Q: A leucine at the end of a helix in the target, the alphaproteobacterial transcriptional repressor SdpR, sits between loops from both chains of an antibody Fv.

The target sequence is: MFEKIHNHSVMDSKKLDLVFSALSDATRRGILANLALGERTVHELTAAFDISQPAVSRHLRVLDSAGLVKREKRGRETFVTAATETAAEAAHWLAHYVDFWTAHFDQMDAILTKQKERPDDR

The starting Fv is: VH: EVQLVQSGAEVKKPGASVKVSCKASGYTFTRYDIHWVRQAPGQGLEWIGGIEPYLGTTKYRRKFQGRVTMTADTSTSTVYMELSSLRSEDTAVYYCTRVGIEDVFPFFDYWGQGTLVTVSS VL: DVQVTQSPSSLSASVGDRVTITCRSSQSLSGFFFFNHFSWYLHKPGKAPQLLIYGVSYRASGVPDRFSGSGSGTDFTLTISSLQPEDFATYYCLQLYDHLFTFGQGTKVEIK

Here is the predicted structure of the unmutated complex.
């Protein structure tokens, strides 16, 4: 447990801020969900969303800056893949926080259950 | 209203090919993958593969690689699945299904009515 | 390839019973909360499959609250809190891992 916590606690505050800022947008989360289905080109991602290609490209820059995607130009197309390691680091940071509260405060379970039960997350 | 309408039942001999169509309506065709799932008699559901309809990018289960071809025609909003070198084990109901995404979670949200393909001598 | 083992393969139950169906995956997505892509489907003979649960625990639109999903790591559960006559069907879990979808073998829920 402490080895796992130590490994994930090396994510610096600035990178963590970039990751959560990048994930706070529904379109960027949707882009990552599309990448779970496979590698996509920028053109394929643009076809999947009701926004312009320049808007998709701006979202991809934000995701790239947070280390959540990789982009590779192959001929005339830019291919995009999910970089899942950074998202896993952020998830492990959250899990450490949840474990700490669960272990030390009986009533924190009610708070986490309340947050999980909210039906209107977008 | 989202609908996926498949072509009718087919009877084939071993070694032949079959091509099943799936016509989509009620949504923007290029925004969603179409995947194919089959169920042989007395068996469970089996995923075959899928297609991203904008550029036609495909992914297939390894078991079907080399025998299955999926194509999309955006002008008619139709996906086709062709399965070649048919065997009796390929007798099944074949479904097309749309991959929906809610937040970060992909799933099969709408399904065609199914197409029975029977392979018999 | 990922293997998804579903149990039991069949069960007999009465209306009003609590039913629990489990799936175990050969691959874990622990530590990455966006890619824990586990869903549950209901399938009746002569009909297309129907989505029940996505994202491990979220009910699809129109699915009654007697259906619930839970799980993490490699172990996932569908629970029907009070079985109704329309719930007699075959249930399948589905995992998306490494861009591939894999179904469990199915659980046939029969009237007793």
């Amino acid at each position: 447990m402490f080895e796992k916590i130590h490994n994930h606690s090396v994510m610096d505050s600035k990178k963590l801020d970039l990751v959560f800022s990048a994930l706070s947008d529904a379109t960027r989360r949707g882009i990552l969900a599309n990448l779970a289905l496979g590698e996509r080109t920028v053109h394929e991602l643009t076809a999947a969303f009701d926004i312009s290609q320049p808007a998709v490209s701006r979202h991809l820059r934000v995701l790239d800056s947070a280390g959540l995607v990789k982009r590779e130009k192959r001929g005339r197309e830019t291919f995009v893949t999910a970089a899942t390691e950074t998202a896993a680091e952020a998830a492990h940071w959250l899990a450490h926080y949840v474990d700490f509260w669960t272990a030390h405060f009986d009533q924190m379970d009610a708070i986490l259950t309340k947050q999980k039960e909210r039906p209107d997350d977008r | 209203e989202v609908q996926l309408v498949q072509s009718g039942a087919e009877v084939k001999k071993p070694g032949a090919s079959v091509k099943v169509s799936c016509k989509a309506s009620g949504y923007t065709f290029t925004r969603y993958d179409i995947h194919w799932v089959r169920q042989a008699p007395g068996q469970g559901l089996e995923w075959i593969g899928g297609i991203e309809p904008y550029l036609g990018t495909t992914k297939y289960r390894r078991k079907f690689q080399g025998r299955v071809t999926m194509t999309a025609d955006t002008s008619t909003s139709t996906v086709y699945m062709e399965l070649s070198s048919l065997r009796s084990e390929d007798t099944a109901v074949y479904y097309c299904t749309r991959v929906g995404i809610e937040d970060v979670f992909p799933f099969f949200d709408y399904w065609g009515q199914g197409t029975l393909v029977t392979v018999s001598s | 390839d990922v293997q998804v083992t579903q149990s039991p393969s069949s069960l007999s139950a009465s209306v009003g019973d609590r039913v629990t169906i489990t799936c175990r995956s050969s691959q874990s997505l622990s530590g990455f909360f966006f890619f824990n892509h586990f869903s549950w489907y209901l399938h009746k003979p002569g009909k297309a499959p129907q989505l029940l649960i996505y994202g491990v625990s979220y009910r699809a639109s129109g699915v009654p609250d007697r259906f619930s999903g839970s799980g993490s790591g490699t172990d996932f559960t569908l629970t029907i809190s009070s079985l109704q006559p329309e719930d007699f069907a075959t249930y399948y879990c589905l995992q998306l891992y490494d861009h591939l979808f894999t179904f469990g073998q199915g659980t046939k829920v029969e009237i007793k």

How do they meet?

A: All structures and binding effects here are computed predictions, with no experimental measurement behind them. Numbering runs sequentially along each chain, not by an antibody scheme. That leucine, target Leu37, lies against heavy-chain Asp33, Val99 and Pro106 and light-chain His99 and Phe101. The heavy chain also meets the target's charged Arg29, Arg40, Glu44 and Asp50, while phenylalanines in CDR-L1 cover a largely nonpolar patch.

Q: How does heavy-chain T57S + light-chain G31T rate as a change to binding?

A: Beneficial, by prediction, and this mutant becomes the running best. Heavy-chain Ser57 keeps threonine's hydrogen bond to target Glu44. Light-chain Thr31 only brushes target Ala87 and Ala88, as the glycine did Ala88, Ala91 and His92, but nearby light-chain Phe34 gains contact with target Val19 and Ala90. Replacing glycine may steady that loop, though neither change is tested alone.

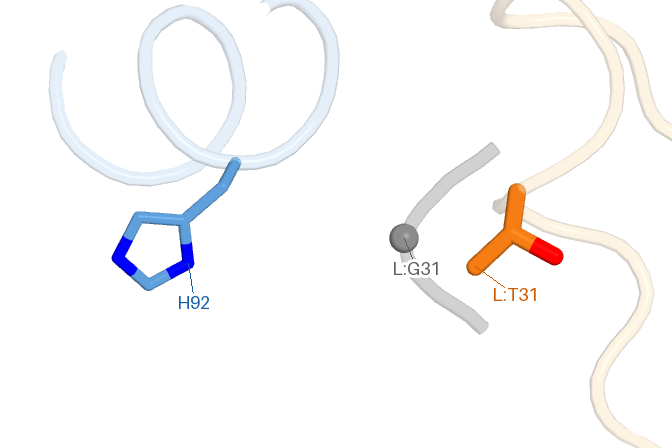
Light-chain G31T is shown near target His92, with the old residue gray, the new one orange and the target blue. Throughout, dashed lines are the polar contacts of just the one model drawn; only those that persist from model to model count as bonds in the text.

Q: Is heavy-chain L55G likely to make the binder stickier?

A: Yes, it is predicted to be stickier, and it carries forward. The leucine in CDR-H2 rests on target Thr41 and Glu44, whereas glycine hardly reaches Glu44, and light-chain Phe34 loses target Val19. The contacts do not explain the gain; perhaps glycine lets the loop turn with less strain.

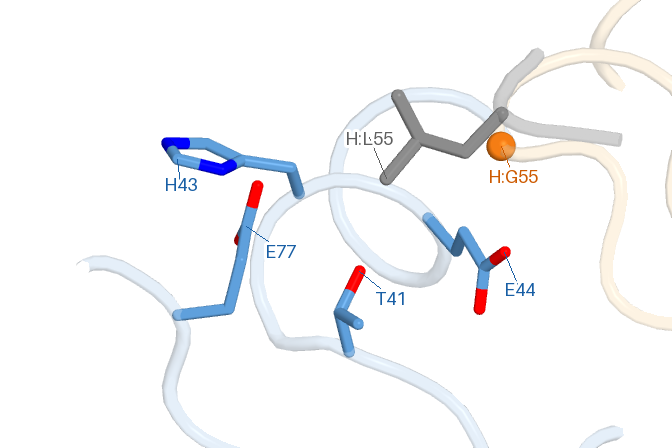
Heavy-chain L55G is shown with target Thr41, His43, Glu44 and Glu77.

Q: Is heavy-chain Y54R+G55K+S57D + light-chain L96Y expected to keep, gain or lose binding?

A: It is expected to lose a great deal, and no reliable bound structure emerges. In the running best, heavy-chain Tyr54 lies on target His43, Glu44 and Ala47, heavy-chain Ser57 hydrogen-bonds to Glu44, and light-chain Leu96 touches target Ala36. Aspartate in place of that serine could repel the glutamate, but any of the changes may contribute.

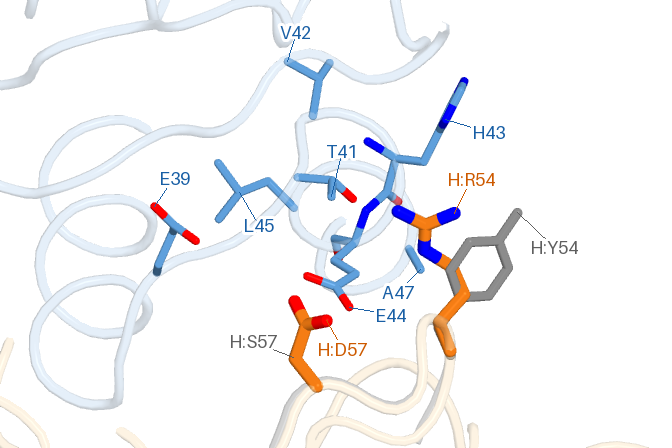
Heavy-chain Y54R+S57D is laid onto the earlier pose, near target His43, Glu44 and Ala47.

Q: Does heavy-chain R31K+Y54K+P106L + light-chain H37F tend to improve or spoil binding?

A: It tends to improve predicted binding, and all four changes join the running best. Heavy-chain Lys31 keeps the salt bridge to target Asp50. Heavy-chain Lys54 gives up target His43 but stays on Ala47 and Glu44, where a positive charge plausibly suits. Heavy-chain Leu106 takes over proline's contact with target Leu37, and light-chain Phe37 settles on target Ala36, which histidine only grazes.

Elsewhere, light-chain Phe35 gains target Arg29, Leu32 and Ala33, while heavy-chain Ile101 eases away from target Ala33 and Asn34. The credit belongs to the group.

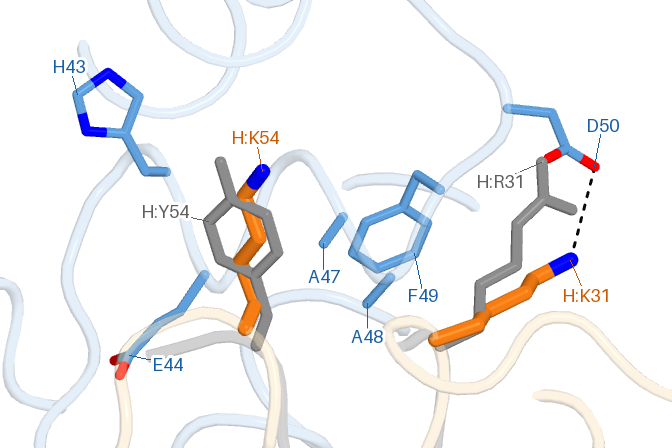
Heavy-chain R31K+Y54K is shown with target His43, Glu44, Ala47, Ala48 and Asp50.

Q: How does heavy-chain G55N + light-chain F35K rate?

A: Very harmful, the prediction says, with no trustworthy placement on the target. Light-chain Phe35 lies against target Arg29, Leu32 and Ala33, so lysine would bring a positive charge to an arginine and nonpolar neighbours. Losing the flexible heavy-chain Gly55 beside target Glu44 may also matter.

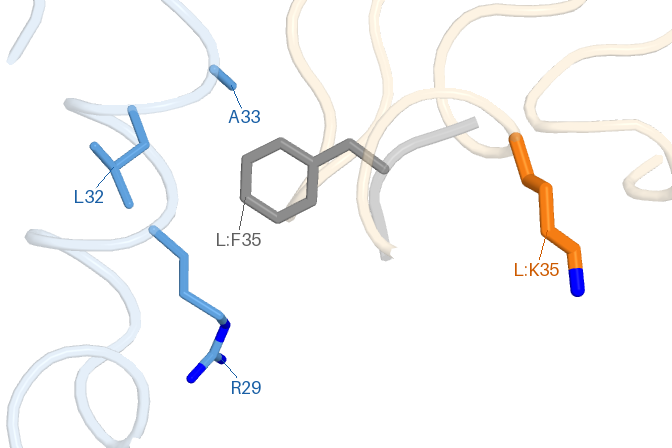
Light-chain F35K is laid onto the earlier pose beside target Arg29, Leu32 and Ala33.

Q: Is light-chain F32Y likely to make the binder stickier?

A: No, predicted binding is about unchanged, so the phenylalanine stays. Tyrosine keeps the contacts with target Ala36, Ala82 and Thr84 and adds a hydrogen bond to the Ala36 backbone. Heavy-chain Ile101 gains target Ala33, but light-chain Phe35 loses target Arg29, Leu32 and Ala33. The gains and losses may cancel.

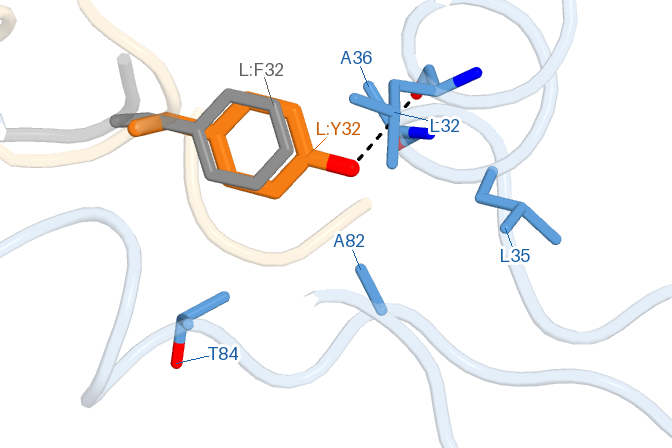
Light-chain F32Y is shown with target Ala36, Ala82 and Thr84.

Q: Should heavy-chain D33E + light-chain T31N+F33Y+F101D keep, gain or lose binding?

A: It is predicted to lose heavily, and its contacts are too uncertain to read. Beforehand, heavy-chain Asp33 pairs with target Arg40 and, like light-chain Phe101, touches target Leu37. Light-chain Phe33 sits on target Leu32, Leu68 and Ala87, while light-chain Thr31 is peripheral. Swapping a ring for a charge beside Leu37 looks costly, though that is only an inference.

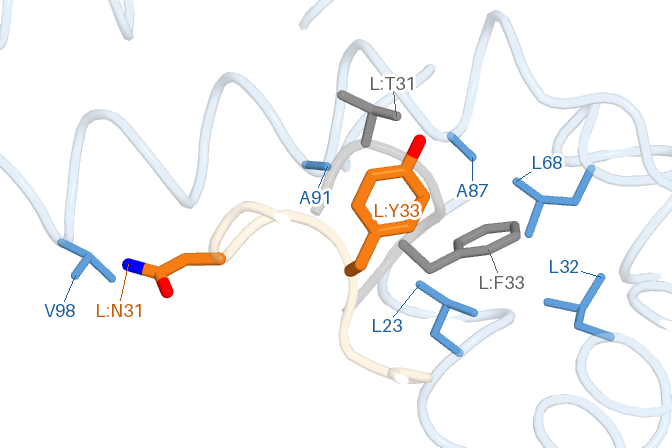
Light-chain T31N+F33Y is laid onto the earlier pose near target Leu32, Leu68, Ala87 and Ala91.

Q: Does heavy-chain K31A+L106R + light-chain S30T+F34L improve or spoil binding?

A: It spoils predicted binding badly, leaving no dependable complex. Alanine cannot make heavy-chain Lys31's salt bridge to target Asp50, and heavy-chain Arg106 would put a charge against target Leu37. Light-chain Phe34 gives up the ring that covers target Ala91 and Leu94, whereas light-chain Ser30 has little contact to lose. These effects cannot be separated.

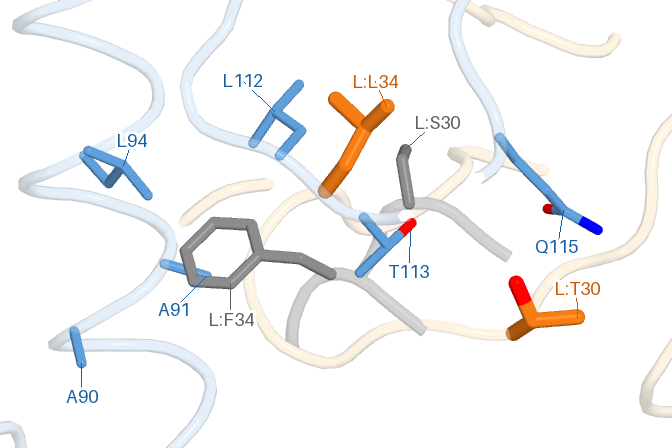
Light-chain S30T+F34L is shown with target residues including Ala90, Ala91 and Leu94.

Q: How would you rate heavy-chain D33L+D103S + light-chain F34L+F37I?

A: Strongly harmful in the prediction, again without a credible bound arrangement. The mutant removes the heavy-chain aspartates that pair with target Arg40 and Arg29, along with the light-chain rings on target Ala91, Leu94 and Ala36. Lost charge pairing, poorer packing or both could be responsible.

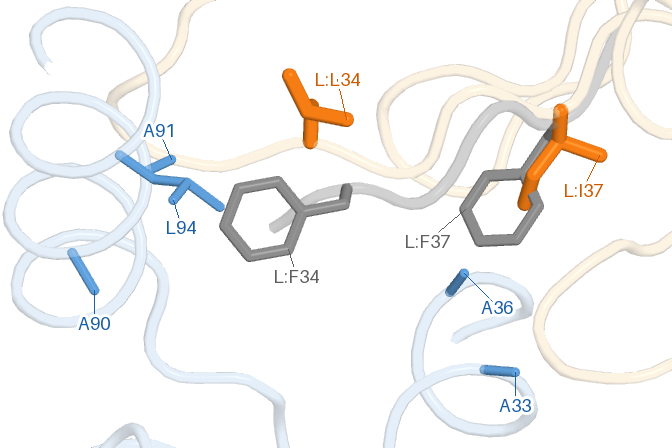
Light-chain F34L+F37I is laid onto the earlier pose beside target Ala36, Ala91 and Leu94.

Q: Is heavy-chain S57P+D103Y likely to make it stickier?

A: No, it is modelled as far less sticky, and where it sits is unclear. Heavy-chain Ser57 hydrogen-bonds to target Glu44 through both backbone and side chain, and proline has neither an amide hydrogen nor a hydroxyl to offer. Tyrosine, being uncharged, cannot replace heavy-chain Asp103's salt bridge to target Arg29. Either loss might explain the result.

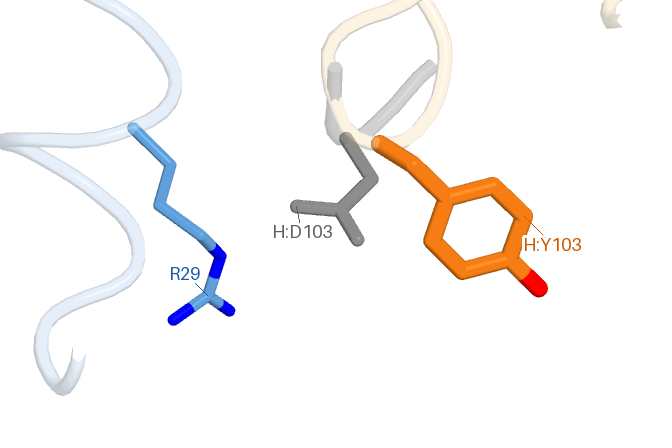
Heavy-chain D103Y is laid onto the earlier pose next to target Arg29.

Q: Is heavy-chain V99L expected to keep, gain or lose binding?

A: It is expected to lose binding, so valine stays. Both side chains touch target Leu37 from CDR-H3, but in the mutant light-chain Phe32 loses target Thr84. The local contacts offer no explanation; possibly the bulkier leucine nudges the target within an already full pocket.

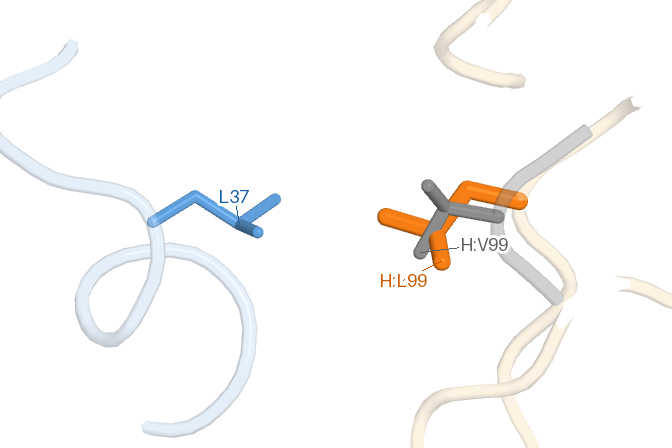
Heavy-chain V99L is shown against target Leu37.

Q: Does heavy-chain Y32H+K54V+I101L+D103E tend to improve or spoil binding?

A: It seems to do neither in the prediction, and the running best stands. On the heavy chain, Glu103 preserves the salt bridge to target Arg29, and Val54 keeps target Ala47 while trading Glu44 for His43. Heavy-chain Leu101 rests on target Gly30 and Phe49, where isoleucine only skims Gly30, Ala33 and Asn34. Heavy-chain position 32 makes no lasting contact either way.

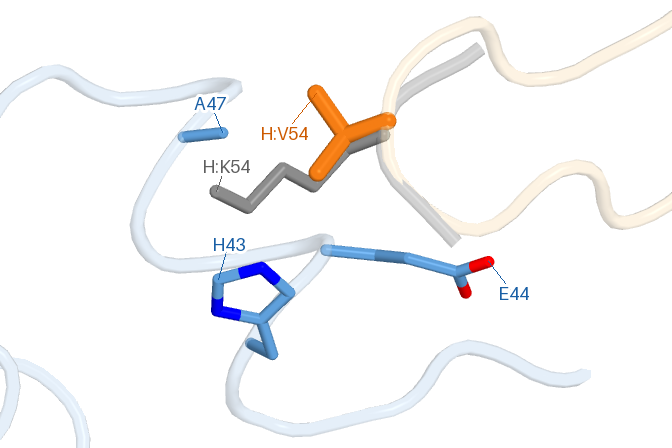
Heavy-chain K54V is shown with target His43, Glu44 and Ala47.

Q: How does heavy-chain S57T+V99L+V104I + light-chain H99Y rate?

A: Very harmful, as computed. Light-chain His99 hydrogen-bonds to the backbone of target Leu35, Ala36 and Gly38; tyrosine keeps the packing but none of those bonds. Heavy-chain Thr57 loses the backbone bond to target Glu44, while heavy-chain Leu99 and Ile104 still touch target Leu37 and Arg29, respectively. The missing bonds probably add to the cost that V99L shows alone.

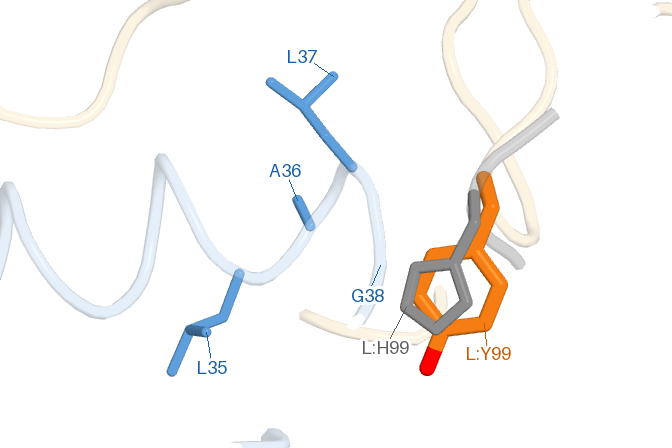
Light-chain H99Y is shown with target Leu35, Ala36, Leu37 and Gly38.

Q: Is heavy-chain K54P+G55A+G56P + light-chain F33L likely to be stickier?

A: No, it is predicted to be much less sticky. Heavy-chain Ala55 now rests on target Glu44, but both prolines lose touch with it, and heavy-chain Ser57 loses its backbone bond there. Light-chain Leu33 falls short of target Leu68, and light-chain Phe35 leaves target Arg29 and Leu32. A reshaped CDR-H2 and thinner packing may outweigh a new salt bridge from heavy-chain Glu52 to target Arg40.

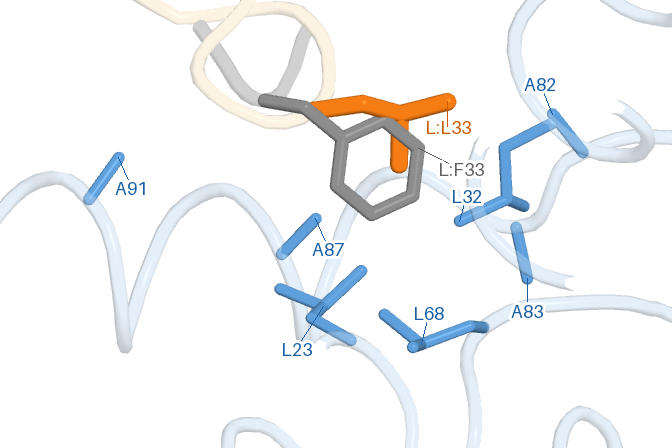
Light-chain F33L is shown with target residues including Leu32, Leu68 and Ala87.

Q: Should heavy-chain S57N + light-chain F101S keep, gain or lose binding?

A: A large loss is expected. Heavy-chain Asn57 still hydrogen-bonds to target Glu44, but without the backbone bond, and light-chain Ser101 gives up the ring's contact with target Leu37. Light-chain Tyr97 and Asp98 pick up contacts around target Ala36 and Leu37, while the CDR-L1 rings lose target Thr84, Leu68 and Ala33. This suggests the interface shifts into a poorer fit.

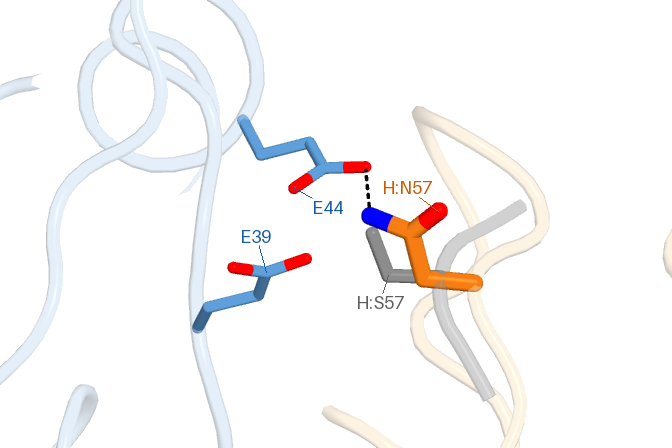
Heavy-chain S57N is shown with target Glu39 and Glu44.

Q: Does heavy-chain K59W tend to improve or spoil binding?

A: It tends to spoil predicted binding. Lysine scarcely reaches target Leu37, whereas tryptophan spreads over Gly38, Glu39 and Arg40. However, heavy-chain Ser57 loses its backbone bond to target Glu44, and light-chain Phe32 and Phe33 lose target Thr84 and Leu32, respectively. The large ring may lever the target away from more useful contacts.

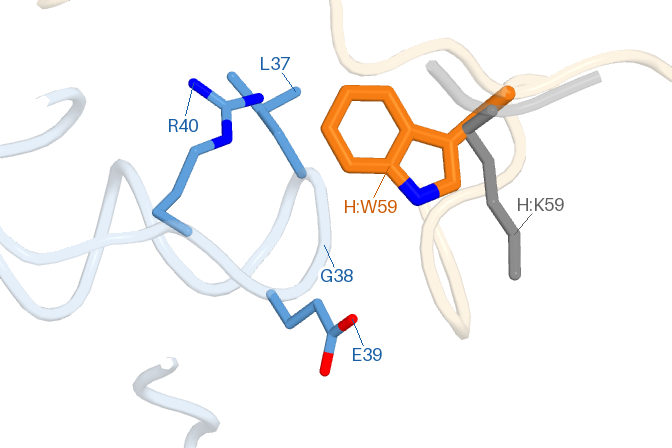
Heavy-chain K59W is shown with target Leu37, Gly38, Glu39 and Arg40.

Q: Which design comes out best overall?

A: The one carrying heavy-chain R31K+Y54K+L55G+T57S+P106L + light-chain G31T+H37F. It is predicted to bind far better than the start, with a confidently modelled interface.

Its sequence is: VH: EVQLVQSGAEVKKPGASVKVSCKASGYTFTKYDIHWVRQAPGQGLEWIGGIEPKGGSTKYRRKFQGRVTMTADTSTSTVYMELSSLRSEDTAVYYCTRVGIEDVFLFFDYWGQGTLVTVSS VL: DVQVTQSPSSLSASVGDRVTITCRSSQSLSTFFFFNFFSWYLHKPGKAPQLLIYGVSYRASGVPDRFSGSGSGTDFTLTISSLQPEDFATYYCLQLYDHLFTFGQGTKVEIK

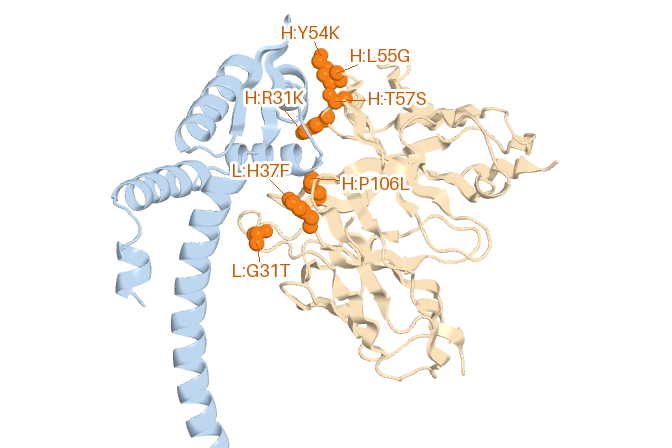
The whole final complex is shown with the target pale blue, the binder pale orange and side chains that differ from the start as orange spheres.

Q: What does this target want from a binder?

A: The predictions favor a snug nonpolar pocket for target Leu37, lined by heavy-chain Val99 and Leu106 and light-chain Phe101, with light-chain His99 bonding to the adjacent target backbone. They favor aromatic rings at light-chain positions 32 to 35 and 37, over the target's alanines and leucines. On the heavy chain, they favor acids at 33 and 103 for target Arg40 and Arg29, a positive charge at 31 for target Asp50, and Gly55 and Ser57 beside target Glu44. Heavy-chain positions 54 and 101 appear more tolerant.

They argue against charges on the nonpolar surfaces, prolines in CDR-H2 and extra bulk at heavy-chain 59 or 99, though the first two warnings, like many of these preferences, rest on combined changes. A new contact is not favored when it costs established ones elsewhere.